# Changing an antibody Fv against an Actinomycetota ATP-binding protein

The target, an ATP-binding protein from Actinomycetota: MEIKLGIADVAREISLETEASAEELGAQLKSALADDGILEITDTKGRKVLVPARRVGFIELGSAHARPVGFGAV

The starting Fv, numbered sequentially along each chain: VH: EVQLQESGAELMKPGASVKISCKATGYVSDEYISEWIKQRPGHSLEWIGEIISWNGIIYYNEKVKGKVTFTADASSNTAYMQLSSLTSEDSAVYYCARIELGPAYWGQGTTLTVSS VL: DIELTQSPATLSVTPGDSVSLSCRASQSVYNFLHWYQQKSHESPRLLIKYANMLVSGIPSRFSGSGSGTDFTLSINSVETEDFGVYFCQQILRTPLTFGGGTKLDIK

Backbone model:
């Protein structure tokens, strides 16, 4: 699934391909916010993106076949 | 292209309360973090806390717990910091910062003097 | 709280010199560290974000390096406008603490 991250102080959105589901990403973000912790996302190439959860402004869920989280959009 | 304008210098008596404002003008984003920083003369910068626009979460430095309250007015793009029960240790310059999803901006500082 | 120790406290140089300012964290902050410049009677100015990302509009003579606990701000060929105090700040965990600063003085 392709995702885009909006991060405080970062001018460009970060685009990633991840195997994580929309539900997994939402749970990770929620858990990290509760602990004043780090959101860690591993892309499909095995690279890790680390960001303090309070700095994540949005996670945009995309891909041709993905449905919005929430109704499922976040 | 955003400018932050803080409220003017304040001279206050011990025990009083003060509310410092930080107004953002220009092309502002709805997604931002408002931060407040204290600097006493001859001292380093001290992070007071922040309020996050997109989730409403507020973080306070534990050292200011009970002294400081953050609020924001989205319709006027103004953040506020209230300090209560003022003492001479609250005499400092107070900066606001607005951290958007790209750029970050700083106010000019508000000098607070607390004296008898 | 994560403590940041900056050294030296004061650095006296002649314009044209190249300098390095140190910031050491009490625990790893990964790359979640910012550098600021503060001139007398002015608000702080963000120079470097996330350890090594130069802020738009900041001269290229400024650069940042390091990760984990040890960070360096480098200024190649110091100019007279660069004199002031430099602060590091960690943004990993609240409280988002600052270092004590390094004053860059003209010799």
């Amino acid at each position: 699934m392709e995702i885009k991250l909006g991060i405080a102080d970062v001018a460009r959105e970060i685009s990633l391909e991840t195997e994580a589901s929309a539900e997994e990403l939402g749970a990770q973000l929620k858990s990290a916010l509760a602990d004043d912790g780090i959101l860690e996302i591993t892309d499909t190439k095995g690279r890790k993106v680390l960001v303090p959860a309070r700095r994540v402004g949005f996670i945009e869920l995309g891909s041709a076949h993905a449905r919005p989280v929430g109704f499922g959009a976040v | 292209e955003v400018q932050l304008q803080e409220s003017g210098a304040e001279l206050m008596k011990p025990g009083a309360s003060v509310k410092i404002s930080c107004k953002a003008t220009g092309y502002v984003s709805d997604e931002y973090i408002s931060e407040w920083i204290k600097q006493r003369p001859g001292h380093s910068l001290e992070w007071i806390g922040e309020i996050i626009s997109w989730n409403g979460i507020i973080y306070y430095n534990e050292k200011v717990k009970g002294k400081v309250t953050f609020t924001a007015d989205a319709s006027s793009n103004t953040a506020y910091m209230q300090l209560s029960s003022l003492t001479s240790e609250d005499s400092a310059v107070y900066y606001c910062a607005r951290i958007e999803l790209g750029p970050a901006y700083w106010g000019q500082g508000t000098t607070l003097t607390v004296s008898s | 709280d994560i403590e940041l120790t900056q050294s030296p406290a004061t650095l006296s140089v002649t314009p044209g010199d190249s300098v390095s300012l140190s910031c050491r964290a009490s625990q790893s902050v990964y790359n979640f560290l910012h550098w600021y410049q503060q001139k007398s009677h002015e608000s702080p100015r963000l120079l470097i974000k996330y350890a090594n990302m130069l802020v738009s509009g900041i001269p290229s003579r400024f650069s940042g390096s390091g990760s984990g606990t040890d960070f360096t701000l480098s200024i190649n060929s110091v100019e007279t406008e660069d004199f002031g105090v430099y602060f590091c700040q960690q943004i990993l965990r609240t409280p988002l603490t600052f270092g004590g600063g390094t004053k860059l003085d003209i010799k």

All structures and binding effects here are predicted rather than measured, and may be mistaken.

## VH Ala104 to His

Problem: VH Ala104, in CDR-H3, only grazes target Asp9. What does histidine do here?

Solution: Predicted binding is stronger, and this candidate becomes the parent. His104 lies against Asp9 and hydrogen-bonds to it. Giving this acidic loop residue another polar partner probably outweighs the packing lost at VH Leu101 and VL Leu96.

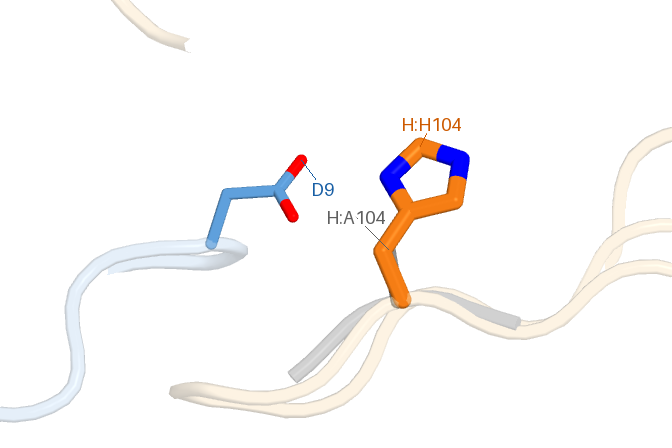
VH Ala104 to His beside Asp9, with the old side chain gray, the new one orange and target residues blue. Here and below, any dashes link polar atoms that lie close in one sampled model; a bond that most other predictions lack is treated as absent in the text.

## VL Phe32 to Arg and VL Leu96 to Ile

Problem: VL Phe32 rests on target Leu50, Val51 and Pro52, while VL Leu96 brushes target Arg54. How do arginine and isoleucine compare?

Solution: Predicted binding is much weaker, so the parent stays. No reliable pose emerges. A charge probably suits that nonpolar patch poorly, though Ile96 may also contribute.

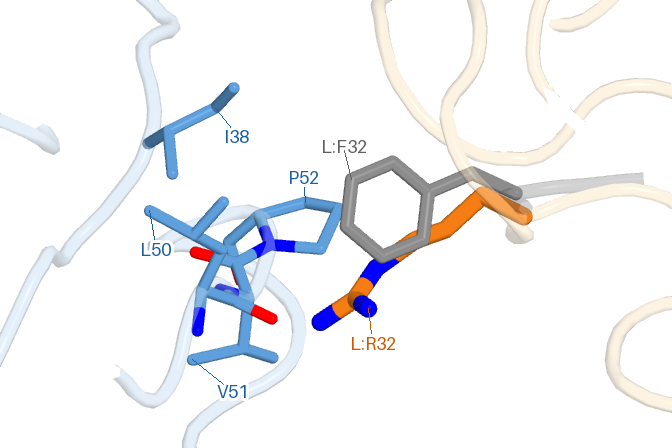
VL Phe32 to Arg, laid onto the parent's pose, with target Ile38, Leu50, Val51 and Pro52.

## VH Ile52 to Thr and VL Thr94 to Ile

Problem: VH Ile52 packs against target Arg54. VL Thr94 touches Arg54 too, and hydrogen-bonds to target Asp36 through both backbone and side chain. What if they trade residue types?

Solution: Predicted binding is about the same, and neither change is kept. Thr52 scarcely reaches Arg54. Ile94, lacking a hydroxyl, retains the backbone bond and the Arg54 packing. The lost contacts may be dispensable, or offset by VH Ile33 meeting target Arg55.

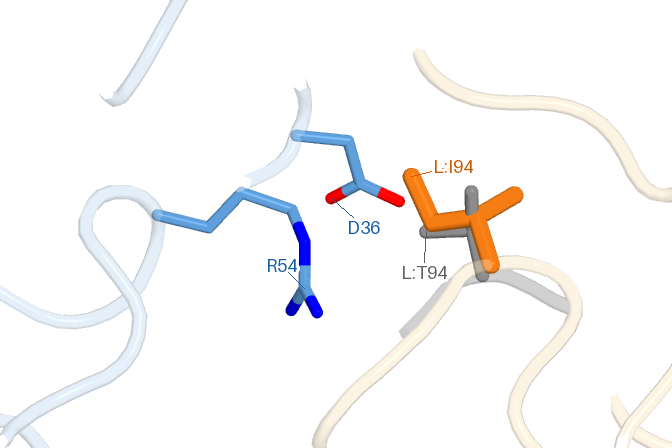
VL Thr94 to Ile, with target Asp36 and Arg54.

## VH Gly102 to Ala and VL Phe32 to Tyr

Problem: VH Gly102 skims target Asp9, Val10 and Ala11, and VL Phe32 covers target Leu50 to Pro52. What follows from adding a methyl and a hydroxyl, respectively?

Solution: The candidate is dropped, with far weaker predicted binding. Its placement on the target is uncertain. The methyl might strain CDR-H3, or the hydroxyl might lack a partner on the nonpolar patch.

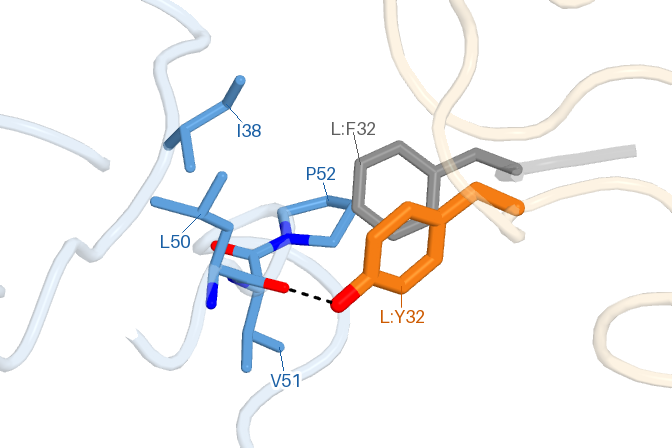
VL Phe32 to Tyr, with target Ile38, Leu50, Val51 and Pro52.

## VL Tyr30 to Leu

Problem: VL Tyr30, in CDR-L1, leans on target Ile38. How does leucine fare?

Solution: Predicted binding hardly moves, and Tyr30 stays. Leu30 makes only glancing contact with target Ile38 and Leu50, while VH Leu101 gains a backbone hydrogen bond to target Val10. The ring seems to matter little.

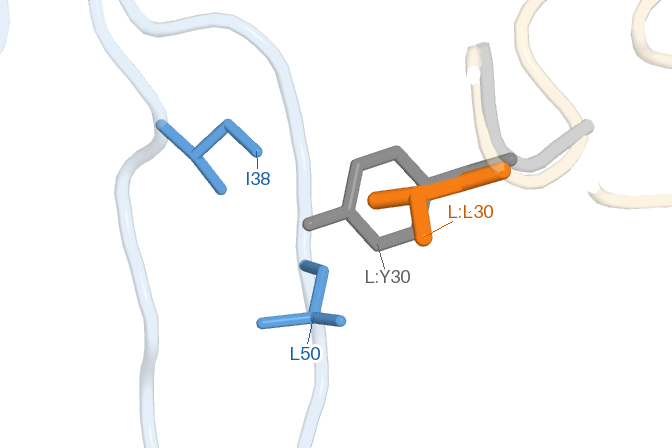
VL Tyr30 to Leu, with target Ile38 and Leu50.

## VH Glu31 to Arg

Problem: VH Glu31, in CDR-H1, has no lasting contact with the target. What does reversing its charge do?

Solution: The change strengthens predicted binding and joins the parent. Arg31 hydrogen-bonds to the backbone of target Gly57, in a strand. Arginine is long and can donate to a backbone carbonyl, which glutamate normally cannot, and this likely explains the gain.

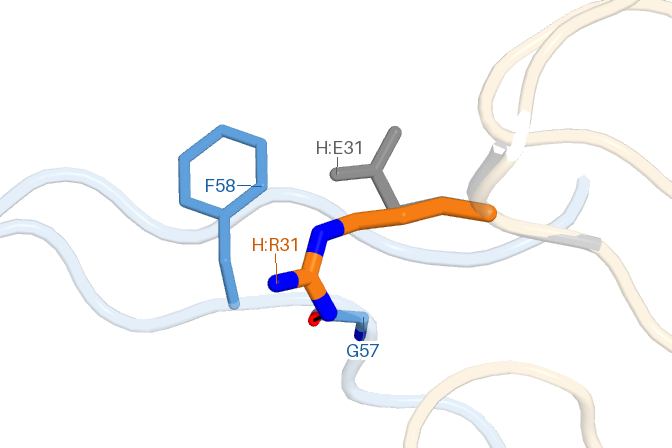
VH Glu31 to Arg, with target Gly57 and Phe58.

## VL Ile91 to Leu and VL Leu92 to Ser

Problem: Both CDR-L3 residues hydrogen-bond to target Arg54 through their backbones. VL Ile91 also contacts target Arg55, and VL Leu92 target Ile38. What happens with leucine at 91 and serine at 92?

Solution: Predicted binding is stronger, and both changes carry forward. The backbone bonds and Arg55 packing persist. Position 92 and VL Tyr30 lose touch with Ile38, and VL Arg93 loses its bond to target Asp36. These contacts do not explain the gain, and neither change can be credited alone.

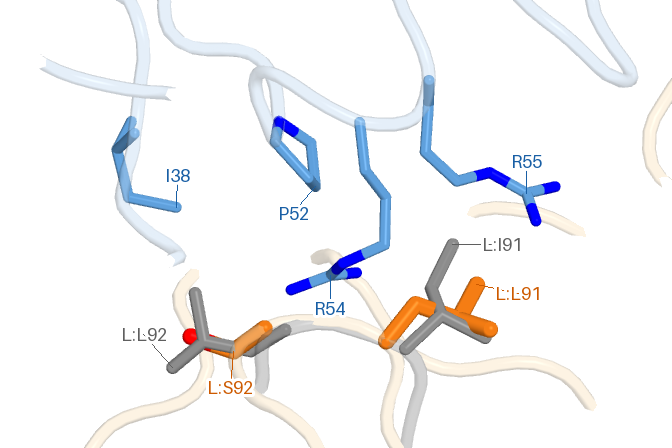
VL Ile91 to Leu and Leu92 to Ser, with target Ile38, Pro52, Arg54 and Arg55.

## VH Ile99 to Leu and VL Arg93 to Trp

Problem: VH Ile99 sits against target Ala8 and Asp9, and VL Arg93 hydrogen-bonds to the backbone of target Asp35. How do leucine and tryptophan perform?

Solution: The parent stands, as predicted binding is much weaker. Leu99 keeps Asp9 but loses Ala8. Trp93 gives up the hydrogen bond and packs on target Ile38, and VL Tyr50 loses its bond to target Arg55. The new packing may be poor compensation, but either change could be responsible.

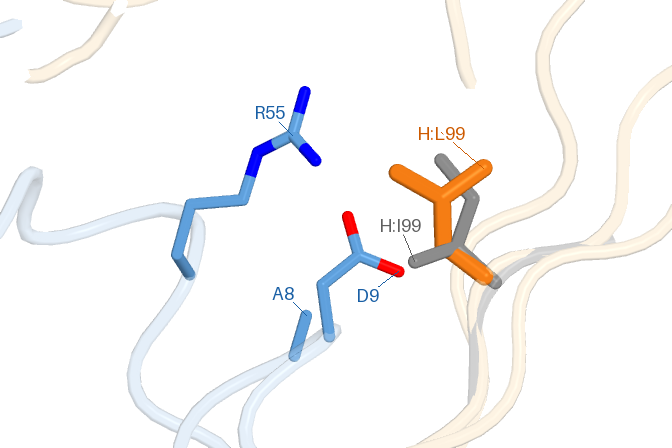
VH Ile99 to Leu, with target Ala8, Asp9 and Arg55.

## VH Leu101 to Phe and VL Ile91's successor, Leu91, to Glu

Problem: VH Leu101 fits against target Gly6, Ile7 and Phe58. VL Leu91 touches target Arg55 and bonds through its backbone to target Arg54. What do a ring and an acid bring?

Solution: Far weaker predicted binding rules out this pair. Phe101 additionally reaches target Ala8 and Gly57, and both VL Glu91 and VH Glu50 form salt bridges with Arg55. However, target Asp9 loses VH His104's packing and VL His34's hydrogen bond. Disturbing Asp9, or burying an acid, may cost more than the added contacts return.

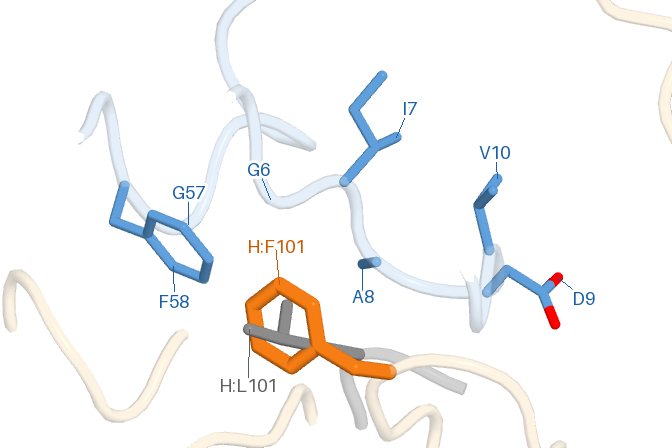
VH Leu101 to Phe, with target Gly6 to Val10, Gly57 and Phe58.

## VH Gly102 to Tyr

Problem: VH Gly102 lightly touches target Asp9 to Ala11. What does a large side chain do here?

Solution: Predicted binding becomes much weaker, so glycine remains. Tyr102 packs on target Val10 and Ala11, but VH Glu100 loses its backbone bond to Asp9 and VH Leu101 leaves target Ile7. CDR-H3 probably needs glycine's small size or flexibility, which also fits the earlier candidate containing Ala102.

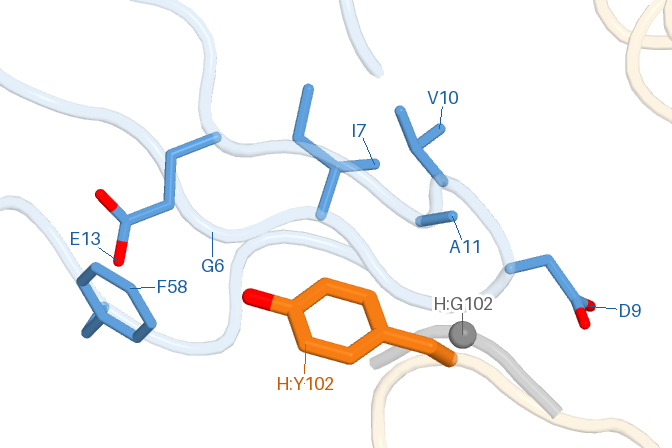
VH Gly102 to Tyr, with target residues including Ile7, Asp9, Val10 and Ala11.

## VH Arg31 to Ile and VH Glu100 to Asp

Problem: VH Arg31 bonds to the backbone of target Gly57, and VH Glu100 pairs backbone to backbone with target Asp9. What comes of shortening both?

Solution: This candidate is set aside with much weaker predicted binding. Asp100 preserves the pairing, while Ile31 merely rests on Gly57 and VL Tyr50 loses its bond to target Arg55. Removing arginine's hydrogen bond plausibly hurts, though Asp100 may share the cost.

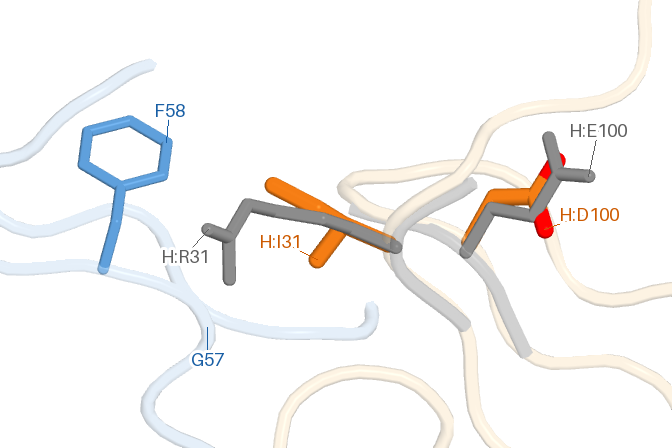
VH Arg31 to Ile and Glu100 to Asp, with target Gly57 and Phe58.

## VL Phe32 to Met

Problem: VL Phe32 now spans target Ile38, Leu50, Val51 and Pro52. How does methionine compare?

Solution: Predicted binding is weaker, and Phe32 is retained. Met32 touches the same residues, although VL Tyr50 no longer packs on target Asp9. Together with the arginine and tyrosine candidates, this suggests the patch prefers a rigid, wholly nonpolar ring.

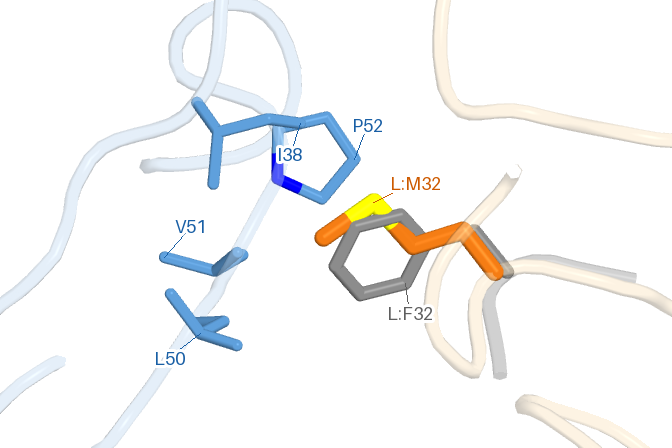
VL Phe32 to Met, with target Ile38, Leu50, Val51 and Pro52.

## VH Ile52 to Leu and VH Tyr59 to Phe

Problem: VH Ile52 and Tyr59, in CDR-H2, both press on target Arg54. What results from moving one's branch and removing the other's hydroxyl?

Solution: With stronger predicted binding, this candidate becomes the parent. Both new residues still contact Arg54, while VH Ile33 replaces VH Trp54 against target Arg55. The pair may fit Arg54's hydrocarbon stem better, but their separate effects are unknown.

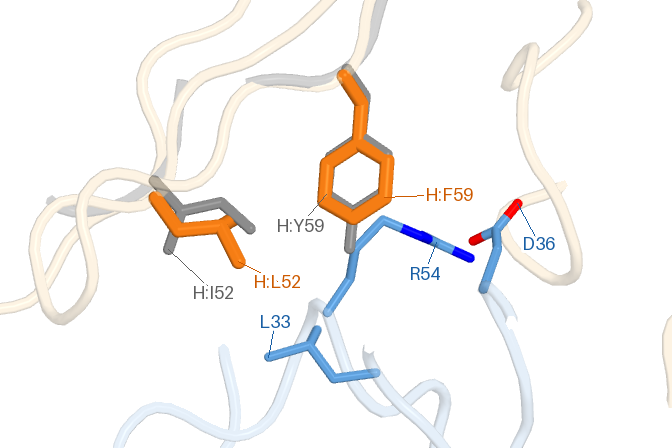
VH Tyr59 to Phe and Ile52 to Leu, with target Leu33, Asp36 and Arg54.

## VH Glu100 to Tyr

Problem: VH Glu100 meets target Asp9 through its backbone. Does its side chain matter?

Solution: Tyrosine weakens predicted binding and is not adopted. The Asp9 bond survives, and VH Leu101 even gains a backbone bond to target Ala11. The contacts leave the decline unexplained.

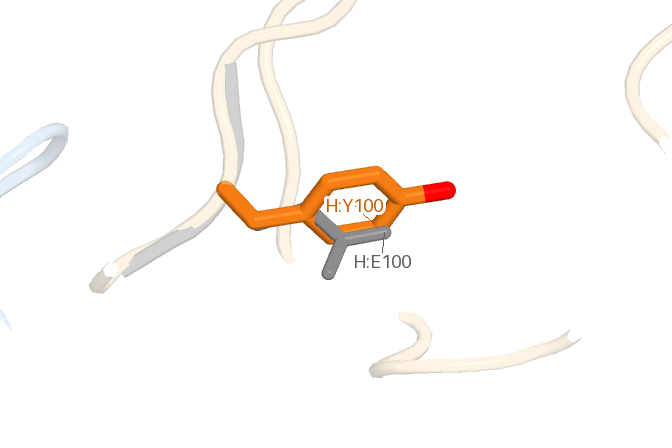
VH Glu100 to Tyr, with no target residue near enough to be drawn.

## VH Ile99 to Lys and VL Leu96 to Ile

Problem: VH Ile99 contacts target Ala8 and Asp9, and VL Leu96 grazes target Arg54. What do lysine and isoleucine offer?

Solution: Predicted binding is far weaker, leaving the parent in place. No dependable pose is found. Lysine could in principle pair with Asp9, but burying its charge may be costly. Ile96 also appeared in an earlier candidate without a reliable pose, so it remains a suspect.

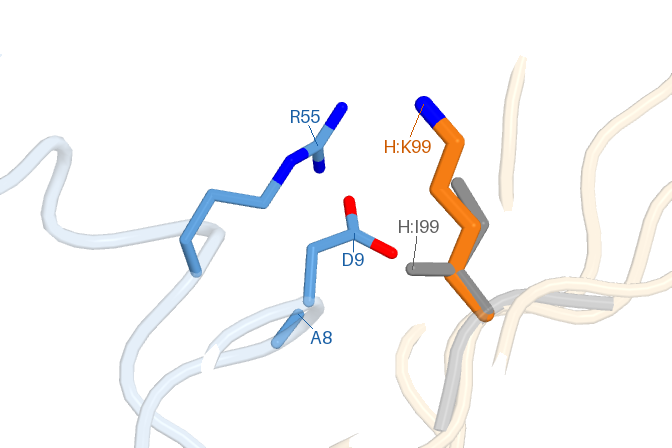
VH Ile99 to Lys, with target Ala8, Asp9 and Arg55.

## VH Leu52 to Val

Problem: VH Leu52 lies along target Arg54. What happens with one carbon fewer?

Solution: Much weaker predicted binding means Leu52 stays. Val52 hardly reaches Arg54, and VH Trp54 returns to target Arg55. Lost packing may contribute, but Thr52 lost it too, in a different parent and alongside another change, without a net penalty. Length alone is therefore an incomplete explanation.

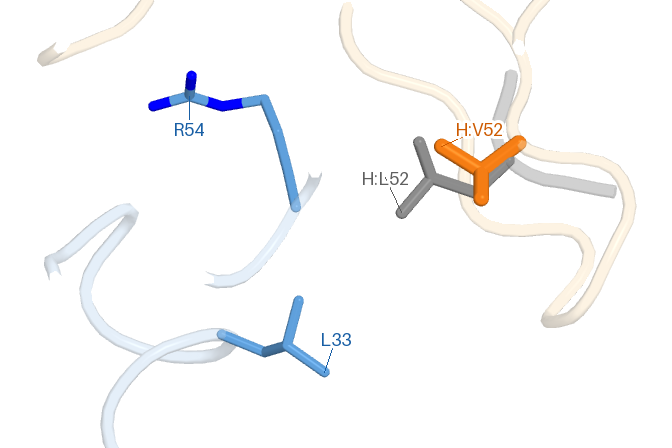
VH Leu52 to Val, with target Leu33 and Arg54.

## What this target wants from a binder

The best design overall: VH: EVQLQESGAELMKPGASVKISCKATGYVSDRYISEWIKQRPGHSLEWIGEILSWNGIIFYNEKVKGKVTFTADASSNTAYMQLSSLTSEDSAVYYCARIELGPHYWGQGTTLTVSS VL: DIELTQSPATLSVTPGDSVSLSCRASQSVYNFLHWYQQKSHESPRLLIKYANMLVSGIPSRFSGSGSGTDFTLSINSVETEDFGVYFCQQLSRTPLTFGGGTKLDIK

It carries VH Arg31, Leu52, Phe59 and His104 with VL Leu91 and Ser92. Its predicted binding is much stronger than the starting Fv's, and its interface is modelled with confidence.

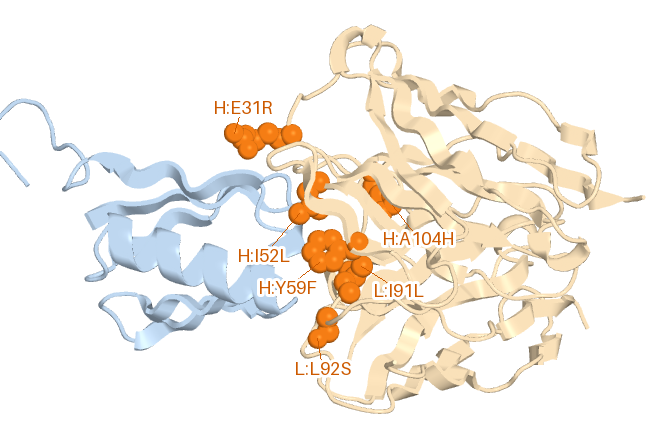
The final complex, with the target pale blue, the binder pale orange and the changed side chains as orange spheres.

The predictions favor surrounding target Asp9 with hydrogen-bond partners: VH His104, VL His34, VL Lys49 and the backbone of VH Glu100. Nearby, they favor nonpolar VH Ile99 and Leu101, and glycine at VH 102. At target Gly57 they favor a long donor, VH Arg31, while VH Trp54 bonds to the backbone of target Val56.

Target Arg54 is best served in these models by nonpolar packing from VH Leu52 and Phe59, plus backbone bonds from VL Leu91 and Ser92. VL Arg93 and Thr94 hold target Asp35 and Asp36, although the Thr94 hydroxyl may be optional. The patch of target Ile38 and Leu50 to Pro52 favors phenylalanine at VL 32.

The predictions argue against methionine at VL 32, valine at VH 52 and tyrosine at VH 100 or 102. Charged replacements at VL 32, VL 91 and VH 99 also look unfavorable, though each came with another change. Added packing or salt bridges did not bring stronger predicted binding when bonds to target Asp9 were lost.